Q: The target is a bacterial C-methyltransferase domain-containing protein.

Target sequence: MANVSRLMYSRFQETLHYYHYTKDLLTAYLIKLYQQGEKTINIYGTGQLAEITYYAGIGTPLKLNAIISDDPSKEKFLGQQTISIENFLSQYSNYHNLSNQKIIILSTNNPERLTKEINKYKNISKNIKIINIESVLKTIT

Starting minibinder: SELSPNQRRFVEAMVEAVDRLSGRLGPEERRYLRRVFEKFFRLAMEGVEDPLSYFSPEERLALFKYLDLLSSPEFERYLFQ

Predicted complex (target, then binder):
């Protein structure tokens, strides 16, 4: 009995360790973004890395603004409404066309389509910074 | 069906630990979390390396909501005192 419980616990913790360790690393990174003056982030993607990035952000003073998805099956993610790339950029263009406000997008997917769509909005594209989360994890591990 | 009685008792202990340490689960969340833990261990018994990769986003949410708690020394102490 005690051996079975310890084996089950150890097996469970082996799986959770990667996710918890990754979350803690991303939390530390996002705290640095906040310390550098950033207040708001957006997340591009709805996969497992997006999930971990979301939970890392909850542990920081950063405000999550939008979860951006172009997967039609992902209208909601983690109990929140998602927004398409096009709608996100249209809303940003409408509210910030007279502003130099910087926009941070944490990309947890391949950013190819995101980059392509941003390039259609040349007047605001210089104000949008894409941070590739996989690259961040490779740099700080 | 697939878990032994001892394994099911440990799953229940895990659910109870989350309930006590989180400030109390509602009956529906308690039942759902039990099913999620059972699914994890069934997949692990089948040799799946990362059972969580076979979960839906909703199933992972049920666990990741408590990720810090599940990874904490307090959770281990509750289970094994």
């Amino acid at each position: 009995m005690a051996n079975v419980s310890r084996l089950m616990y150890s097996r469970f913790q082996e799986t959770l360790h990667y996710y918890h360790y990754t979350k803690d690393l991303l939390t530390a990174y996002l705290i640095k973004l906040y310390q550098q003056g950033e207040k708001t982030i957006n997340i591009y993607g709805t996969g497992q890395l997006a999930e971990i990035t979301y939970y890392a952000g909850i542990g920081t003073p950063l405000k999550l603004n939008a979860i951006i998805s172009d997967d039609p099956s992902k209208e909601k993610f983690l109990g929140q409404q998602t927004i398409s790339i096009e709608n996100f950029l249209s809303q940003y263009s409408n509210y910030h066309n007279l502003s130099n406000q910087k926009i941070i997008i944490l990309s947890t997917n391949n950013p190819e389509r995101l980059t392509k769509e941003i390039n259609k909005y040349k007047n605001i594209s210089k104000n949008i910074k894409i941070i590739n989360i996989e690259s961040v994890l490779k740099t700080i591990t | 069906s697939e878990l032994s009685p001892n394994q099911r008792r440990f799953v229940e202990a895990m659910v109870e630990a989350v309930d006590r340490l989180s400030g109390r689960l509602g009956p529906e969340e308690r039942r759902y979390l039990r099913r999620v833990f059972e699914k994890f261990f069934r997949l692990a018994m089948e040799g799946v390396e990362d059972p969580l990769s076979y979960f839906s986003p909703e199933e992972r949410l049920a666990l990741f909501k408590y990720l810090d708690l599940l990874s904490s020394p307090e959770f281990e102490r509750y289970l094994f005192q």

A: All structures and outcomes here are computed predictions, not measurements.

Q: The first round makes the binder substitutions Phe10Leu, Leu70Pro and Phe75Gln. Both phenylalanines rest on target Tyr9, Phe10 also on Ser5 and Met8. Leu70 touches target Phe12 and Leu16, with a backbone hydrogen bond to Gln13. Harmful or helpful?

A: Very harmful, by prediction. No reliable binding pose emerges. Proline may disrupt the binder's third helix, and Tyr9 loses aromatic partners, but these effects can't be separated.

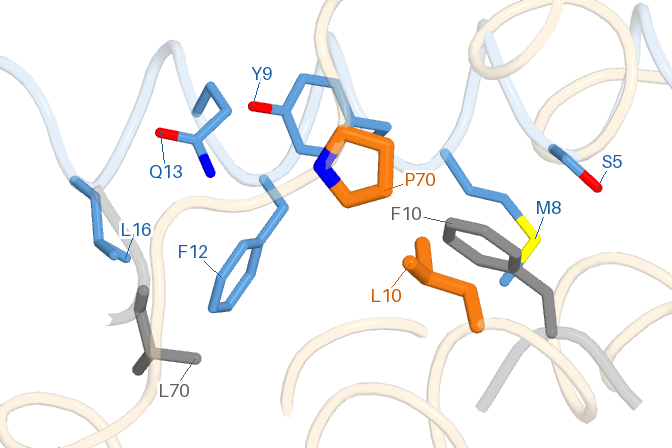
Phe10Leu and Leu70Pro, overlaid on the earlier pose near target Tyr9, Phe12 and Leu16, with old side chains gray, new ones orange and target residues blue. These views use one predicted model apiece and draw its polar contacts as dashes; the text goes by what most predictions agree on, which may be fewer bonds.

Q: Next are Phe41Leu and Ala44Ser, in the second helix. Phe41 contacts target Met8 and Phe12, and Ala44 contacts Arg11. Is this a weaker or stronger partner?

A: Much weaker, the prediction says. Leu41 keeps only Met8, Ser44 grazes Arg11, and the binder's backbone hydrogen bonds to Arg11 disappear. Thinner packing around Phe12 may contribute.

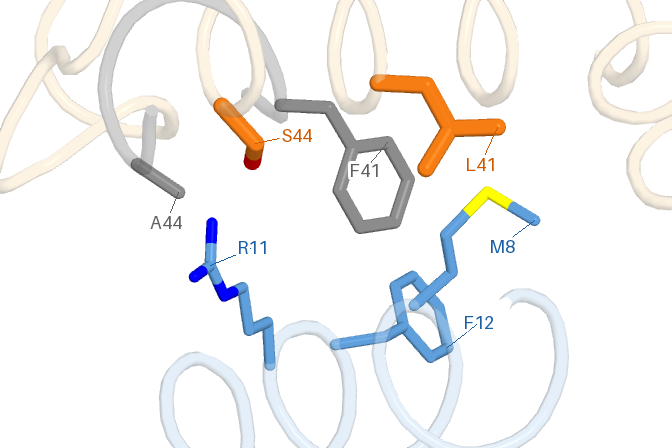
Phe41Leu and Ala44Ser beside target Met8, Arg11 and Phe12.

Q: Now Ala44Ser comes with Tyr32Met and Phe40Asn. Tyr32 has no steady target contact, while Phe40 lies against target Arg11, Phe12 and Thr15. Would they raise or lower binding?

A: Raise it, as modelled, and all three carry forward. Met32 stays off the interface and Ser44 makes only glancing contact, but Asn40 hydrogen-bonds to target Thr15, which binder Pro51 now touches too. A small amide plausibly suits that hydroxyl, though no substitution is isolated.

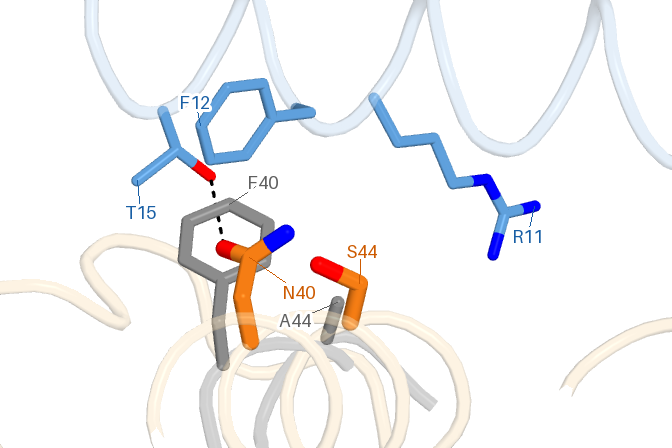
Phe40Asn and Ala44Ser beside target Arg11, Phe12 and Thr15.

Q: I only have budget for improvements. Does Phe41Leu with Leu61Arg qualify? Phe41 still touches target Met8 and Phe12; Leu61, in the third helix, touches target Leu78.

A: It doesn't; predicted binding falls. Leu41 again misses Phe12, and Arg61 only brushes target Tyr55, Leu78 and Gly79. Lost hydrophobic contact could explain it.

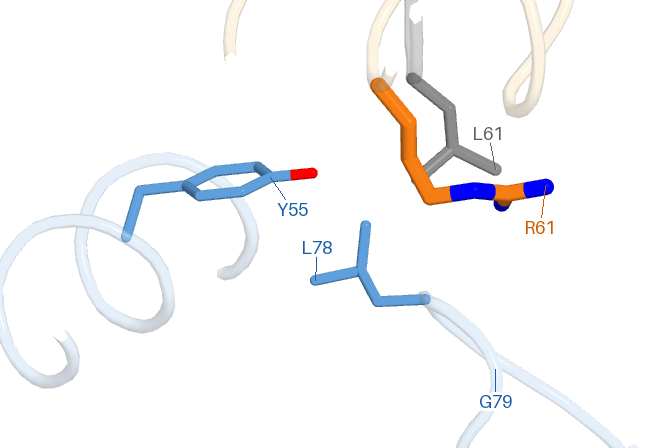
Leu61Arg near target Tyr55, Leu78 and Gly79.

Q: Take that pair and add Leu52Met, where a loop leucine contacts target Thr15 and Tyr19. Does this harm or help?

A: Neither, apparently: it is predicted to roughly match the best design so far, which stays. Met52 keeps both contacts, and binder Phe64 gains target Ile52. Only Leu52Met differs from the previous round, so it seems to offset that loss, perhaps through methionine's flexibility.

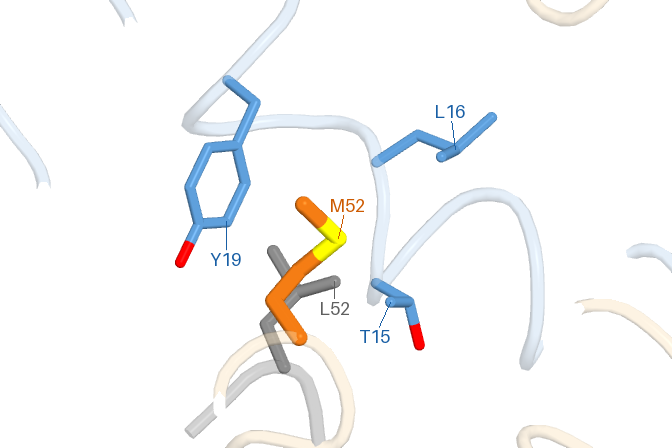
Leu52Met beside target Thr15, Leu16 and Tyr19.

Q: What about Lys39Arg, Leu61Arg and Leu67Gln? Lys39 has no lasting contact, Leu61 touches target Leu78, and Leu67 sits among target Leu16, Tyr19, His20 and Lys23. Weaker or stronger?

A: Far weaker, by prediction, with no dependable pose. I suspect polar glutamine fits poorly among those rings and aliphatic chains, though it isn't changed alone.

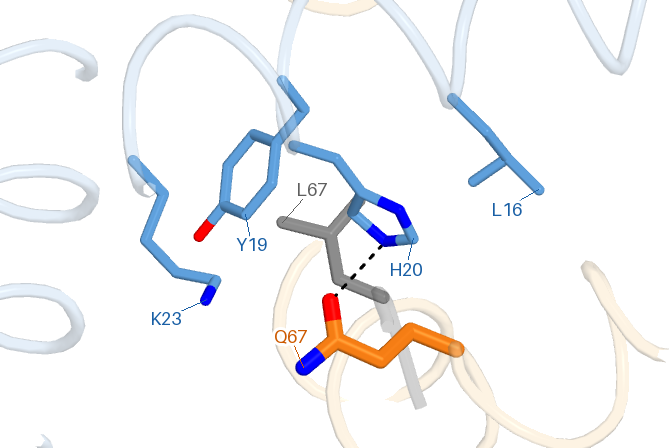
Leu67Gln with target Leu16, Tyr19, His20 and Lys23.

Q: Would Leu52Met with Leu63Val raise or lower binding? Leu52 rests on target Thr15 and Tyr19, and Leu63 on Phe12 and Leu16.

A: Raise it, the prediction suggests, so both are kept. Met52 holds Tyr19, and Val63 just skims Leu16. Binder Val36 now reaches target Phe12, Phe41 reaches Leu7, and Ser44 settles on Arg11. The smaller valine may allow repacking, while methionine has already looked favorable.

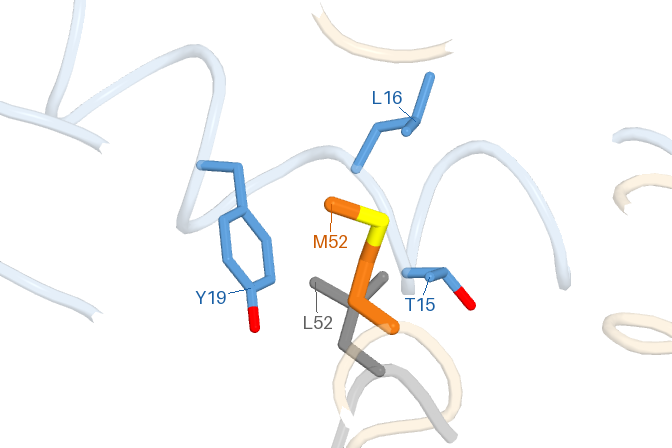
Leu52Met near target Thr15, Leu16 and Tyr19.

Q: Do Asn40Ile and Glu76Asp earn a place in my budget? Asn40 touches target Phe12 and hydrogen-bonds to Thr15. Glu76, in the fourth helix, forms a salt bridge with target Arg6 and rests on Tyr9.

A: They don't; predicted binding drops sharply. The pose shifts, with Ile40 on target Tyr9 and Phe12, and Asp76 hydrogen-bonding to Gln13. Isoleucine can't bond to Thr15's hydroxyl, and aspartate may be too short for Arg6.

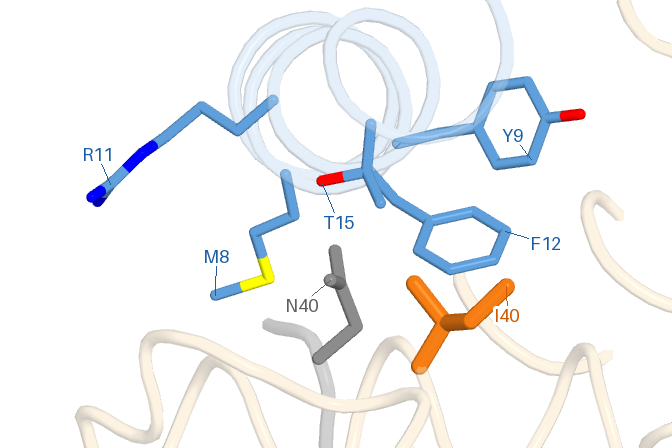
Asn40Ile near target Tyr9, Phe12 and Thr15.

Q: Consider Asp50Leu and Phe80Glu. Asp50, in a loop, hydrogen-bonds to target Tyr19 and Gln48; Phe80 covers target Ser5, Arg6 and Tyr9. Harmful or helpful?

A: Severely harmful, as predicted, and no credible pose remains. Leucine can't make those hydrogen bonds, and glutamate puts charge where a ring packed. Either could be responsible.

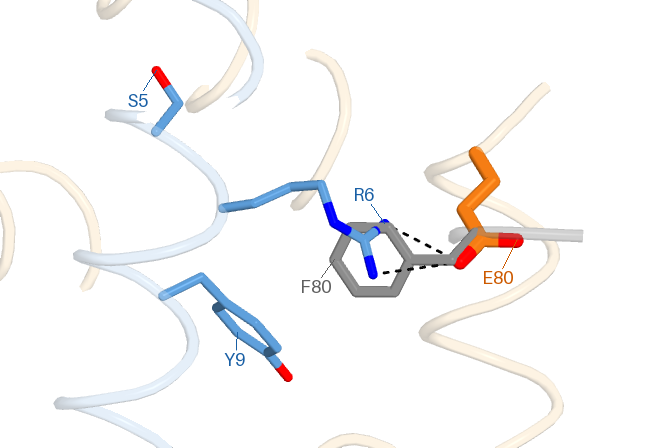
Phe80Glu with target Ser5, Arg6 and Tyr9.

Q: Now Phe41Leu joins Leu67Gln. Phe41 contacts target Leu7 and Met8, and Leu67 contacts Leu16, His20 and Lys23. A weaker or stronger partner?

A: Much weaker in the prediction, again without a trustworthy pose. Leu41 has appeared in a neutral variant, whereas both Gln67 variants lose their pose, suggesting that position 67 needs a hydrophobic side chain.

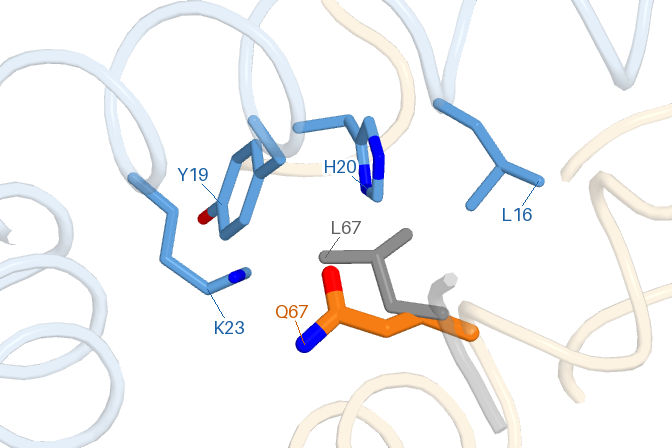
Leu67Gln amid target Leu16, Tyr19, His20 and Lys23.

Q: Next come Gly26Ser and Leu61Arg. Gly26 is in a loop with no steady target contact, and Leu61 now only grazes target Tyr55. Would binding rise or fall?

A: It is expected to rise, and both carry forward. Ser26 stays clear of the target and Arg61 likewise grazes Tyr55, so contacts don't explain the gain. Arginine's mixed outcomes here may reflect the substitutions accompanying it.

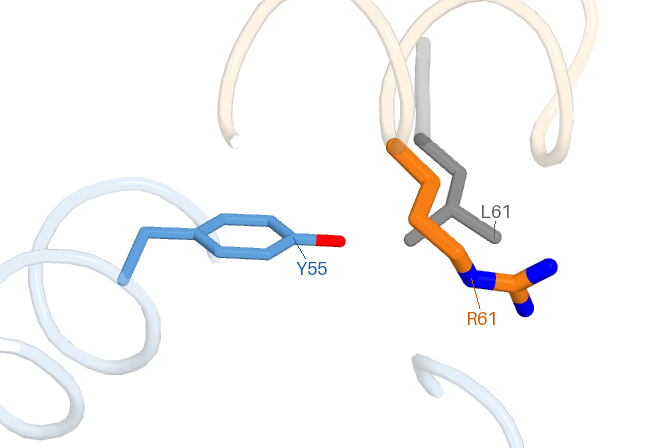
Leu61Arg beside target Tyr55.

Q: Are Ser71Val and Glu76Gln worth my budget? Ser71 touches target His20, and Glu76 pairs with Arg6 and rests on Tyr9.

A: No; computed binding falls steeply. Val71 contacts target Leu16, His17 and His20, but neutral Gln76 loses the salt bridge and hardly meets Tyr9. Binder Gln7 and Phe10 also leave target Met8. The missing charge may have helped hold the binder in register.

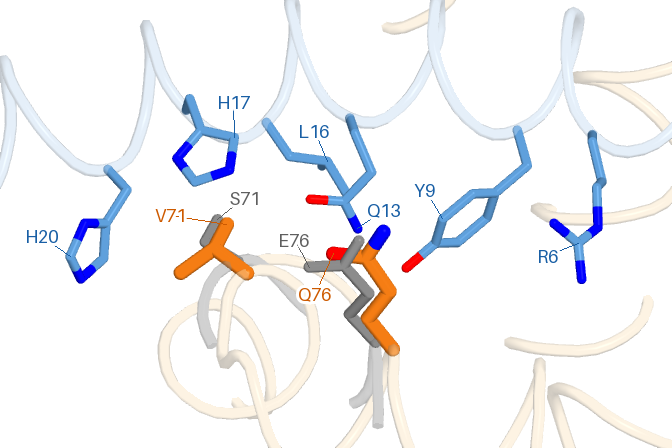
Ser71Val and Glu76Gln near target Arg6, Tyr9, Leu16 and His20.

Q: Do Phe41Val and Phe64Tyr harm or help? Phe41 lies on target Leu7 and Met8, and Phe64 on Tyr19, Glu51, Ile52 and Tyr55.

A: Neither, by prediction, so they aren't kept. Val41 retains Met8, and Tyr64 retains everything but Tyr19. Position 41 seems able to tolerate a smaller hydrophobic residue, and tyrosine preserves the ring at 64.

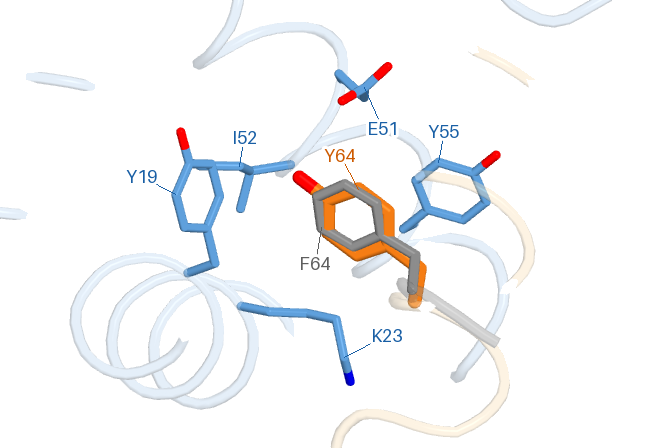
Phe64Tyr with target Tyr19, Glu51, Ile52 and Tyr55.

Q: Is the Glu76Tyr and Phe80Leu variant weaker or stronger? Both original residues contact target Arg6 and Tyr9, and Phe80 also Ser5.

A: Far weaker, as modelled. Tyr76 only brushes target Arg6, Tyr9 and Gln13, while Leu80 keeps just Arg6. Losing the salt bridge and the ring over Tyr9 probably loosens the fourth helix's hold.

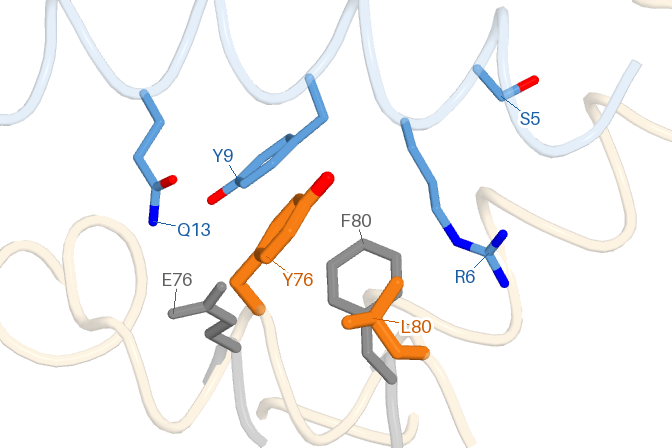
Glu76Tyr and Phe80Leu beside target Ser5, Arg6, Tyr9 and Gln13.

Q: Would Gln7Asn, Phe64Val and Phe75Tyr raise or lower binding? Gln7 touches target Val4 and Met8, Phe64 spans Tyr19, Glu51, Ile52 and Tyr55, and Phe75 meets Tyr9.

A: Lower it greatly, the prediction says. Tyr75 keeps Tyr9, but Asn7 loses Val4, and Val64 loses Glu51 and Ile52. Binder Asp50 also leaves target Tyr19. Valine may be too small for a site that accepts either aromatic.

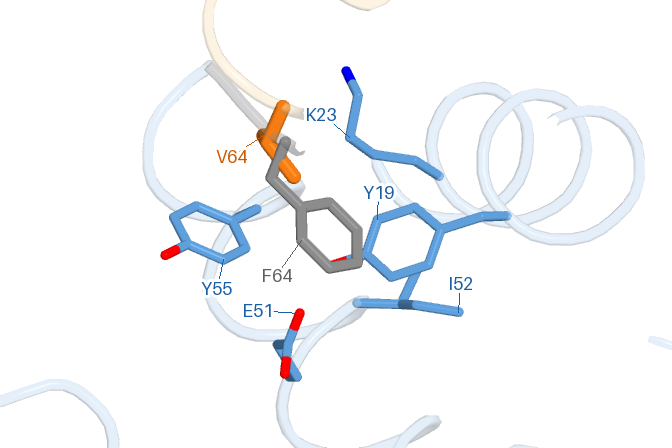
Phe64Val near target Tyr19, Glu51, Ile52 and Tyr55.

Q: Does Asn40Tyr with Arg61Trp qualify for my budget? Asn40 contacts target Phe12 and hydrogen-bonds to Thr15, while Arg61 skims Tyr55.

A: It doesn't; predicted binding goes far down. Yet Tyr40 keeps those contacts and adds a hydrogen bond to target Arg11's backbone, and Trp61 packs against Tyr55. The contacts don't account for the drop, though the added bulk might.

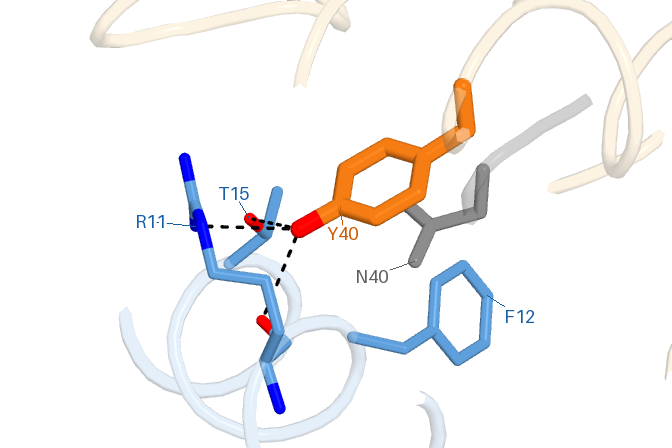
Asn40Tyr beside target Arg11, Phe12 and Thr15.

Q: Are Gln7Met, Met45Asp and Asp50Ala harmful or helpful? Gln7 touches target Val4 and Met8, Met45 touches Leu7, and Asp50 hydrogen-bonds to Tyr19 and Gln48.

A: Very harmful, by prediction. The pose moves, Met7 and Asp45 both lie on target Met8, and Ala50 makes no steady contact. Losing Asp50's hydrogen bonds is a plausible cause, as is placing charge by a hydrophobic patch.

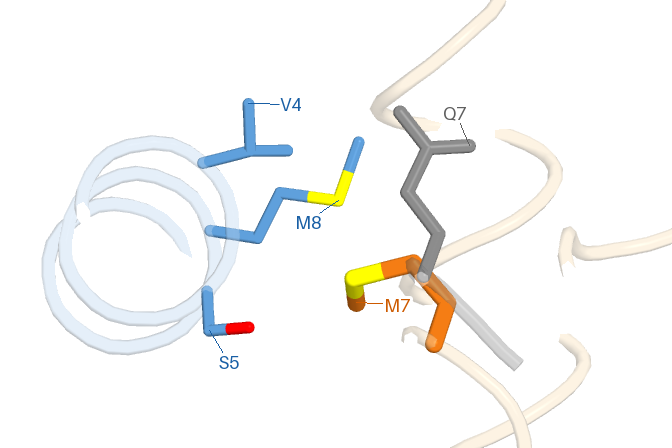
Gln7Met near target Val4, Ser5 and Met8.

Q: Which design is best overall?

A: The one from the eleventh round, carrying Gly26Ser, Tyr32Met, Phe40Asn, Ala44Ser, Leu52Met, Leu61Arg and Leu63Val. It is predicted to bind far better than the start, with a confidently modelled interface.

Its sequence: SELSPNQRRFVEAMVEAVDRLSGRLSPEERRMLRRVFEKNFRLSMEGVEDPMSYFSPEERRAVFKYLDLLSSPEFERYLFQ

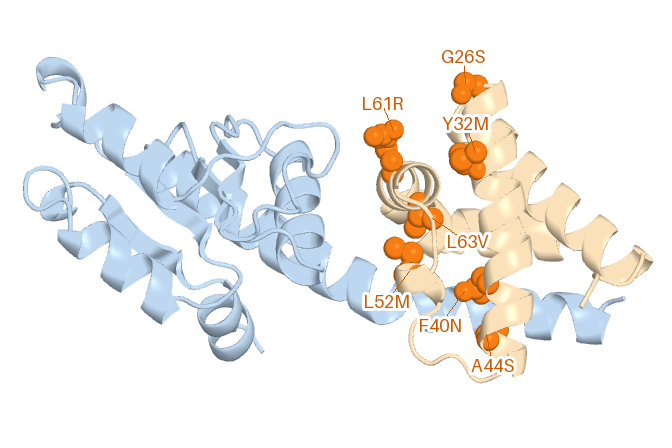
The final complex, target pale blue and binder pale orange, with side chains that differ from the start as orange spheres.

Q: What does this target want from a binder?

A: The predictions favor hydrophobic cover along the target's first helix, though grouped substitutions leave individual roles uncertain. Binder Phe10, Phe75, Leu79 and Phe80 gather around target Tyr9, while Val36, Phe37 and Leu70 cover Phe12. Further along, they favor leucine at binder position 67, methionine at 52 against target Tyr19, and an aromatic at 64 against Ile52 and Tyr55.

They also favor well-placed polar partners: binder Glu76 for target Arg6, a compact Asn40 for Thr15, and Asp50 for Tyr19 and Gln48. Binder Arg60 and Asp68 pair with target Glu51 and Lys23, but are never varied.

Predicted binding suffers in every variant that replaces binder Glu76, Asp50, Asn40 or Phe80, makes position 67 polar, shrinks 64 or puts proline at 70, so those are the changes to avoid.